Designing a minibinder against a CoxG family protein

How can a small helical protein grip a surface where long, charged side chains lie among nonpolar patches? Covering the patches sheds water, but any charge covered along the way needs a partner. This is the problem posed by a site on a CoxG family protein from Hyphomicrobiales. All structures and binding changes here are computed predictions, not laboratory observations.

Target sequence: MELYDEVAINASPKQVYAALNDLDVLKRCIPGCGGLQRLSDTELEAMVVLKIGPIKARFSGIVKLDQSGAPESFSLSGHGNGGMAGHVRGGAQVTLVADGVDRTILRYGARAEVGGKLAQLGNRLVQSTARTLSAKFFETFAVVAGGNAVQAIKR

Starting binder: QDLLEEHIEALLEEARKYDTEPARRFIRRLERKRREYRRQGLRGSARLAQMEKLEDEFGAFLESLDQ

Backbone model:
Amino acid sequence: MELYDEVAINASPKQVYAALNDLDVLKRCIPGCGGLQRLSDTELEAMVVLKIGPIKARFSGIVKLDQSGAPESFSLSGHGNGGMAGHVRGGAQVTLVADGVDRTILRYGARAEVGGKLAQLGNRLVQSTARTLSAKFFETFAVVAGGNAVQAIKR
Amino acid sequence: QDLLEEHIEALLEEARKYDTEPARRFIRRLERKRREYRRQGLRGSARLAQMEKLEDEFGAFLESLDQ
């Protein structure tokens, strides 16, 4: 599964970057987030309850962060274990581009592989679910970071 | 790129794998909703809310198959 998109956020790149690294903000934005704990400067532990098509599962795992490109970019990678439902492995790259003084264009790309029971789902359903979850995240994130609803970027 | 249309098509494709009356009923309901959404021209947060509702309905459909 691969996914790319852009989102306009009414905040400066520095503010957006800070919000993306604020665990309280992330907990509010991640659909189904049951826990998010920092283990180190570069590692988070997450627990998320998700529906992926017909499969509802609790996923837990480790996410590793690469913040060497702050505040213009960062990347993450990791895996999640959902027990009998299966597992997910993947990563994402985020780039922040200033669009005026108090506005940012956030560009992201994500890749994921699913295994176990999840791998039995149709690719189209997995892809559309991933797009939906990303859209839900950034809808909440734009409000939290910028105080306004997300404005979709025409494509 | 229309996320709502894409998700509806994905759900239809998955549901068509079943040959049961609950599945056929779900497909008819989903197709009716698709026509309604097309007429309304949903955008932004309204589209996202409808996707969440569709996911919940699909989950309920699958639970009905375990009866």

At the start, binder helix 1 lies along target G122, R124, L125, S128 and R131. Binder helix 3 meets target T132, A135, K136 and E139, and also reaches target K51, on a strand, and P54, in a loop. Mutations are always in the binder, and each variant is made from the reference, the best design so far.

1. Problem: Is any binding penalty predicted from R43T/L48F/E55S? Solution: None; the model gives a bonus. In helix 3, binder L48 rests against target A135, K136 and E139, and the larger F48 extends that coverage to T132. Binder S55 grazes target G53, while loop position 43 has no lasting contact before or after. Binder R47 also gains a salt bridge to target E139, though H7 loses its packing against target S128. The broader ring plausibly helps, but the mutations share the credit. All are carried forward.

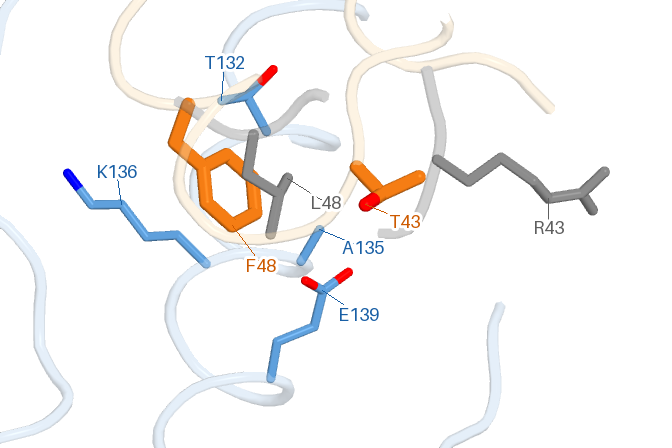
L48F and R43T with target T132, A135, K136 and E139, showing old side chains in gray, new ones in orange and target residues in blue. Each close-up shows one of several predicted models, with close polar atoms joined by dashes; some don't hold up in repeat predictions, and the text doesn't count them.

2. Problem: Imagine a binder that differs from the reference only by F48N. How would its predicted affinity compare? Solution: It is far lower. The ring that covers target T132, A135, K136 and E139 becomes a small polar amide, and the model no longer places the binder reliably. This patch probably needs a broad nonpolar partner. F48 stays.

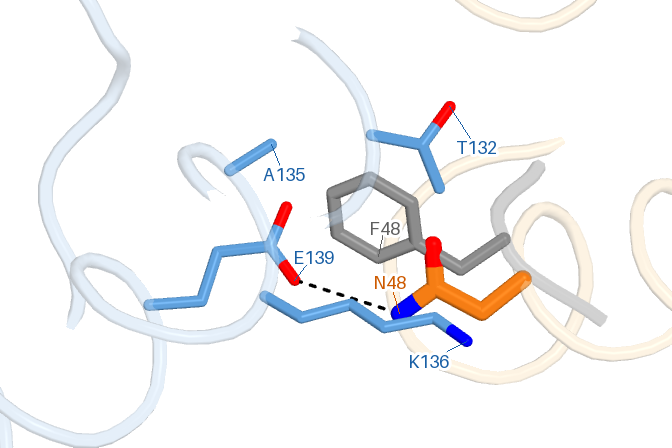
F48N with target T132, A135, K136 and E139.

3. Problem: Is the K17E variant expected to keep, gain or lose binding? Solution: It is likely to lose binding. Binder K17, in helix 1, just brushes target G122, whereas E17 finds no regular partner. So light a contact hardly explains the loss, although lysine can donate hydrogen bonds to backbone carbonyls and glutamate cannot. K17 stays.

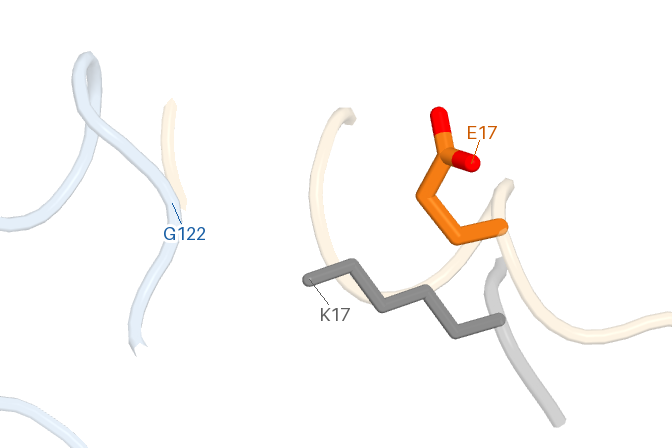
K17E with target G122.

4. Problem: Does the model rate H7Q as helpful, harmful or neutral? Solution: Helpful. In helix 1, binder H7 hydrogen-bonds to target S128, which Q7 only skims. Binder E6 gains packing against target R131, while F58 loses its contact with target P54. These exchanges do not clearly explain the gain, but the histidine's hydrogen bond appears dispensable. H7Q joins the reference.

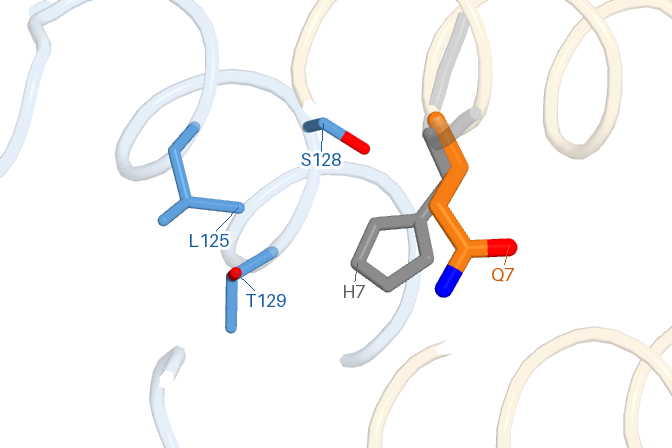
H7Q with target L125, S128 and T129.

5. Problem: Assume E6D/K17L/S55Q is introduced. Is binding predicted to drop? Solution: Yes, it is. Binder E6 lies against target R131 and forms a salt bridge with it; the shorter D6 only grazes R131 and S128. Binder L17 gives up the light touch on target G122. Binder Q55 reaches further than serine, adding target I52, L125 and T129 to K51 and G53, but all faintly, and E9 settles against target R124. The lost salt bridge is a plausible cause, though it is not isolated. The reference stands.

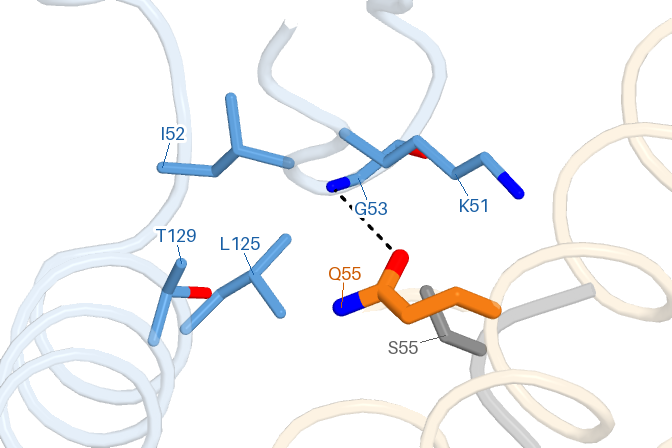
S55Q with target K51, I52, G53, L125 and T129.

6. Problem: Does E6M/E9L/L62F carry a predicted binding penalty? Solution: Yes, a large one. Binder M6 still lies against target R131 but cannot pair with its charge. Binder L9 sits closer against target R124 than E9 does, F62 takes over leucine's contact with target P54, and F58 returns to that proline. However, binder E13 leaves target R124, and the bridge from binder R47 to target E139 breaks. Extra nonpolar contact seems a poor trade for charge pairing here. None of these is kept.

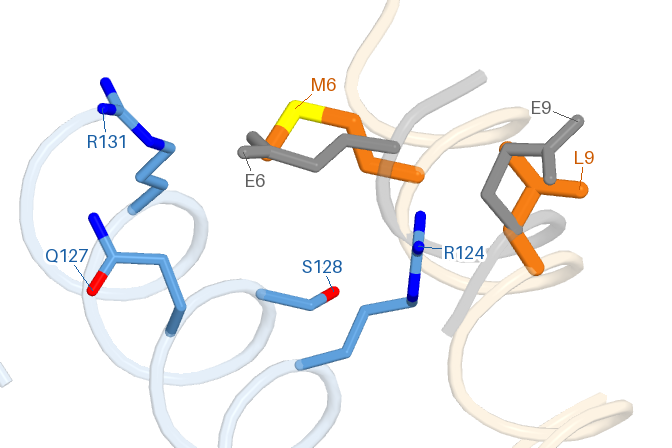
E6M and E9L with target R124, Q127, S128 and R131.

7. Problem: Picture the reference with only L3E/E9R/S55Q changed. How does its computed affinity compare? Solution: It is much lower, with no trustworthy bound arrangement. In the reference, binder L3 rests against target R131 and T132, E9 grazes target R124, and S55 grazes target K51 and G53. The variant puts a charge into the leucine's contact and a positive side chain near an arginine. Either could be costly, and Q55 may contribute. The reference is unchanged.

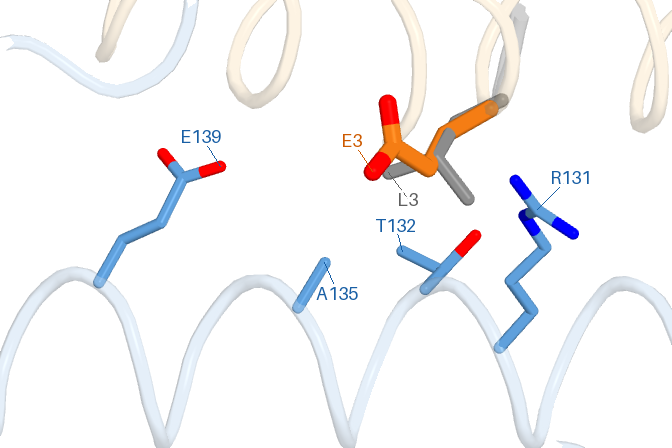
L3E with target R131, T132, A135 and E139.

8. Problem: Should we expect L11H/K17L/M51L to keep, gain or lose binding? Solution: Expect a heavy loss; the binder's placement becomes uncertain. Binder L11 and K17 lightly touch target L125 and G122, respectively, while M51, in helix 3, lies against target T132. Histidine makes position 11 more polar, position 17 loses its charge, and branched leucine may not fit where flexible methionine does. Their effects cannot be separated, and all are discarded.

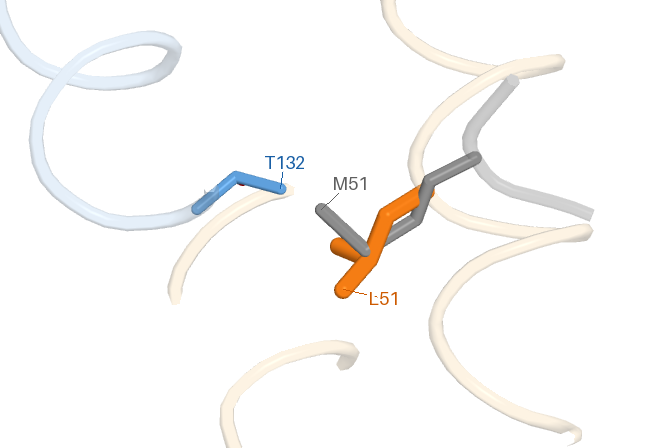
M51L with target T132.

9. Problem: Rate F48G for predicted binding: helps, hurts or neutral? Solution: It hurts badly. Glycine leaves no side chain to cover target T132, A135, K136 and E139, and the model finds no dependable complex. Glycine may also weaken helix 3, but the similar result with asparagine suggests that the ring itself matters. F48 remains.

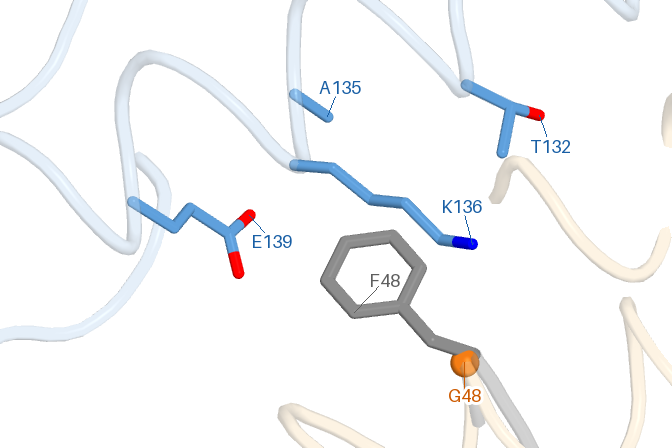
F48G with target T132, A135, K136 and E139, the variant overlaid on the earlier design's pose.

10. Problem: Suppose E6R is introduced. Is binding predicted to fall? Solution: Yes, sharply. Binder E6 both leans on target R131 and pairs with its charge. Arginine presumably turns that attraction into repulsion, and no convincing complex emerges. Together with the variants carrying D6 or M6, this suggests that the position needs both negative charge and reach. E6 remains.

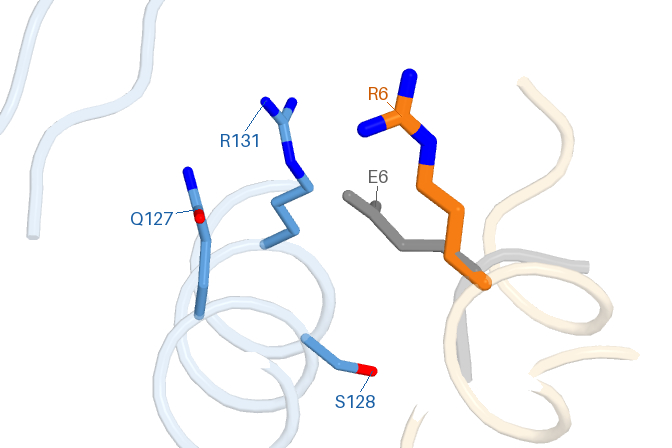
E6R with target Q127, S128 and R131.

11. Problem: Is there any modelled binding penalty from E14R/F48Y/D56E? Solution: Yes, a severe one, and the docking is unreliable. In the reference, binder E14 hydrogen-bonds to the backbone of target G122 and lies against L125, while binder D56 forms a salt bridge with target K51. Arginine cannot accept a hydrogen bond as glutamate does, E56 lengthens the bridging side chain, and Y48 adds a hydroxyl to the ring over target A135. No single mutation can be blamed, and none is retained.

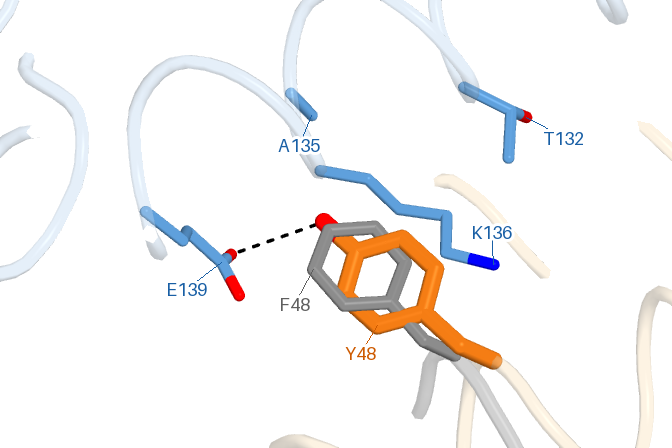
F48Y with target T132, A135, K136 and E139.

12. Problem: Imagine a version differing only by K17Q/R47I/E52D. How would its predicted affinity compare? Solution: It falls far below that of the reference. Binder Q17 loses the faint contact with target G122, and I47, in helix 3, cannot keep arginine's salt bridge to target E139. Binder D52 does form a bridge to target K136, whereas E52 merely brushes target K51. Whatever that new pair offers, it seems outweighed. The reference holds.

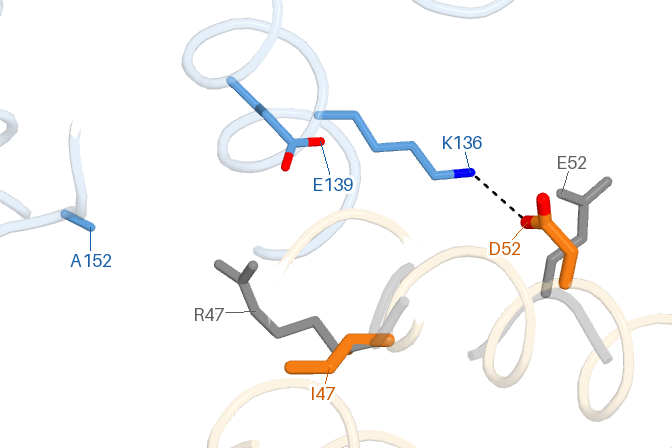
E52D and R47I with target K136, E139 and A152.

13. Problem: Is the E52D variant expected to keep, gain or lose binding? Solution: It is likely to gain binding. Binder position 52 again trades a glancing contact with target K51 for a salt bridge to target K136. The shorter side chain probably holds its carboxylate in a better place, with less flexibility to give up. This also points to K17Q, R47I or both as the source of the previous variant's loss. E52D is carried forward.

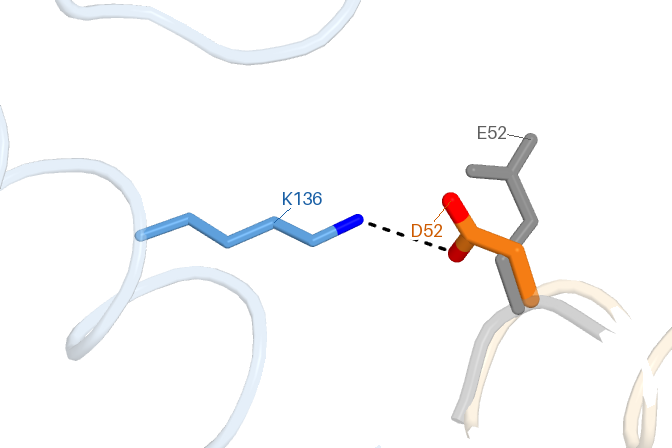
E52D with target K136.

14. Problem: How does the model rate L12I/P22A/L62I: helpful, harmful or neutral? Solution: Helpful. Binder positions 12, in helix 1, and 22, in helix 2, have no sustained target contact before or after. Binder I62 rests on target P54, as leucine does. Binder F58 regains that proline and K17 hydrogen-bonds to the backbone of target Q120, although F48 slips off target T132. A subtle shift in the binder's helices could explain this, but the responsible mutation is unknown. All enter the reference.

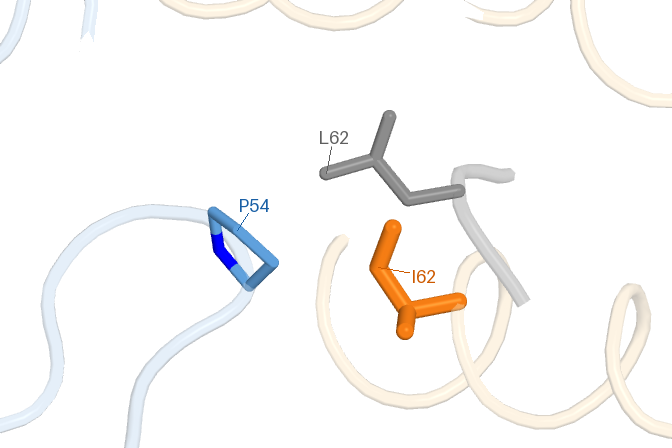
L62I with target P54.

15. Problem: Assume F48E is made. Is binding predicted to drop? Solution: Yes, steeply. Binder F48 covers target A135, K136 and E139. E48 keeps only the contact with target K136 and brings its negative charge close to target E139. Repulsion probably compounds the loss of nonpolar coverage that N48 and G48 also suffer. F48 is retained.

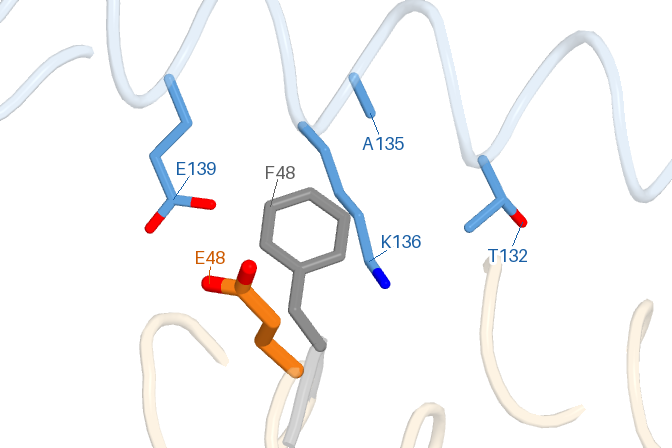
F48E with target T132, A135, K136 and E139.

16. Problem: Any predicted binding penalty from E6M/A10I/E14R? Solution: Yes, a large one, leaving no credible bound structure. M6 removes the acid that pairs with target R131, and R14 removes the acceptor for the backbone of target G122. Binder A10 nestles against target R124 and L125, where isoleucine may be too bulky. Each could unsettle helix 1, and none is adopted.

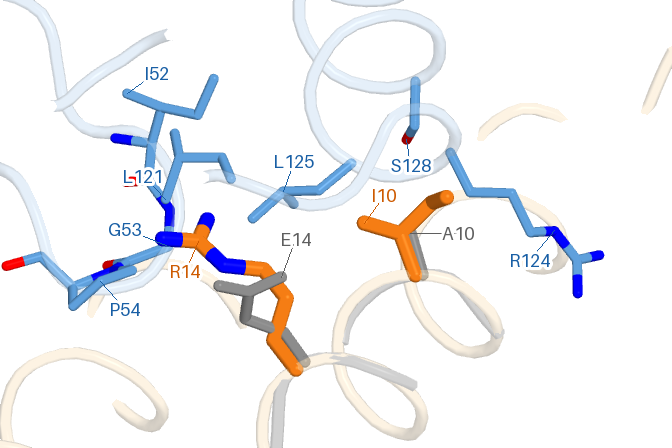
E14R and A10I with target I52, G53, P54, L121, R124, L125 and S128, the variant overlaid on the earlier design's pose.

17. Problem: Consider the reference altered only by L3F/F58I/I62V. How would its computed affinity compare? Solution: It is far lower, and the model cannot settle on a complex. In the reference, binder L3 meets target R131, F58 covers target G53 and P54, and I62 also meets P54. The variant adds bulk at position 3 and shrinks both side chains facing the loop. Crowding or lost coverage could be responsible. The reference stays.

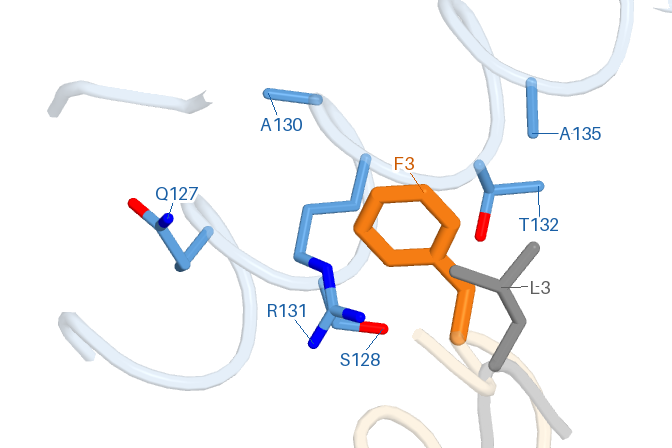
L3F with target Q127, S128, A130, R131, T132 and A135, the variant overlaid on the earlier design's pose.

The best design is variant 14, which carries H7Q/L12I/P22A/R43T/L48F/E52D/E55S/L62I. It is predicted to bind far better than the starting binder, and its interface is modelled with confidence.

Final binder: QDLLEEQIEALIEEARKYDTEAARRFIRRLERKRREYRRQGLTGSARFAQMDKLSDEFGAFIESLDQ

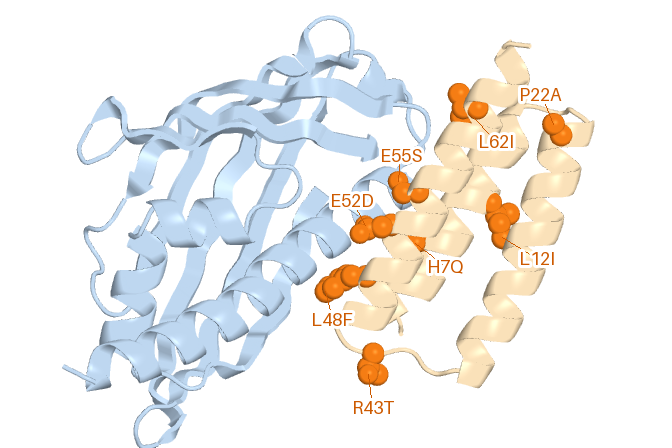
The whole final complex, with the target in pale blue, the binder in pale orange and side chains that differ from the start as orange spheres.

What does this target want from a binder? The predictions favor a large nonpolar side chain at binder position 48, with phenylalanine over target A135, K136 and E139, and charge pairs around it: binder D52 with target K136 and, less directly tested, binder R47 with target E139. In helix 1, they favor binder E6 against target R131, glutamine over histidine at position 7, and lysine at position 17, near the backbone of target Q120.

Other contacts belong to the best model but are not tested alone. Binder E9 and D56 pair with target R124 and K51, respectively, E13 lies along target R124, and E14 hydrogen-bonds to the backbone of target G122. Nonpolar contact comes from binder L3 on target R131, the small A10 on target R124 and L125, M51 on target T132, and F58 and I62 on target P54.

The predictions argue against glycine, asparagine or an acid at binder position 48, and against reversing the charge at 6 or 17. More tentatively, they discourage trading salt bridges for nonpolar bulk.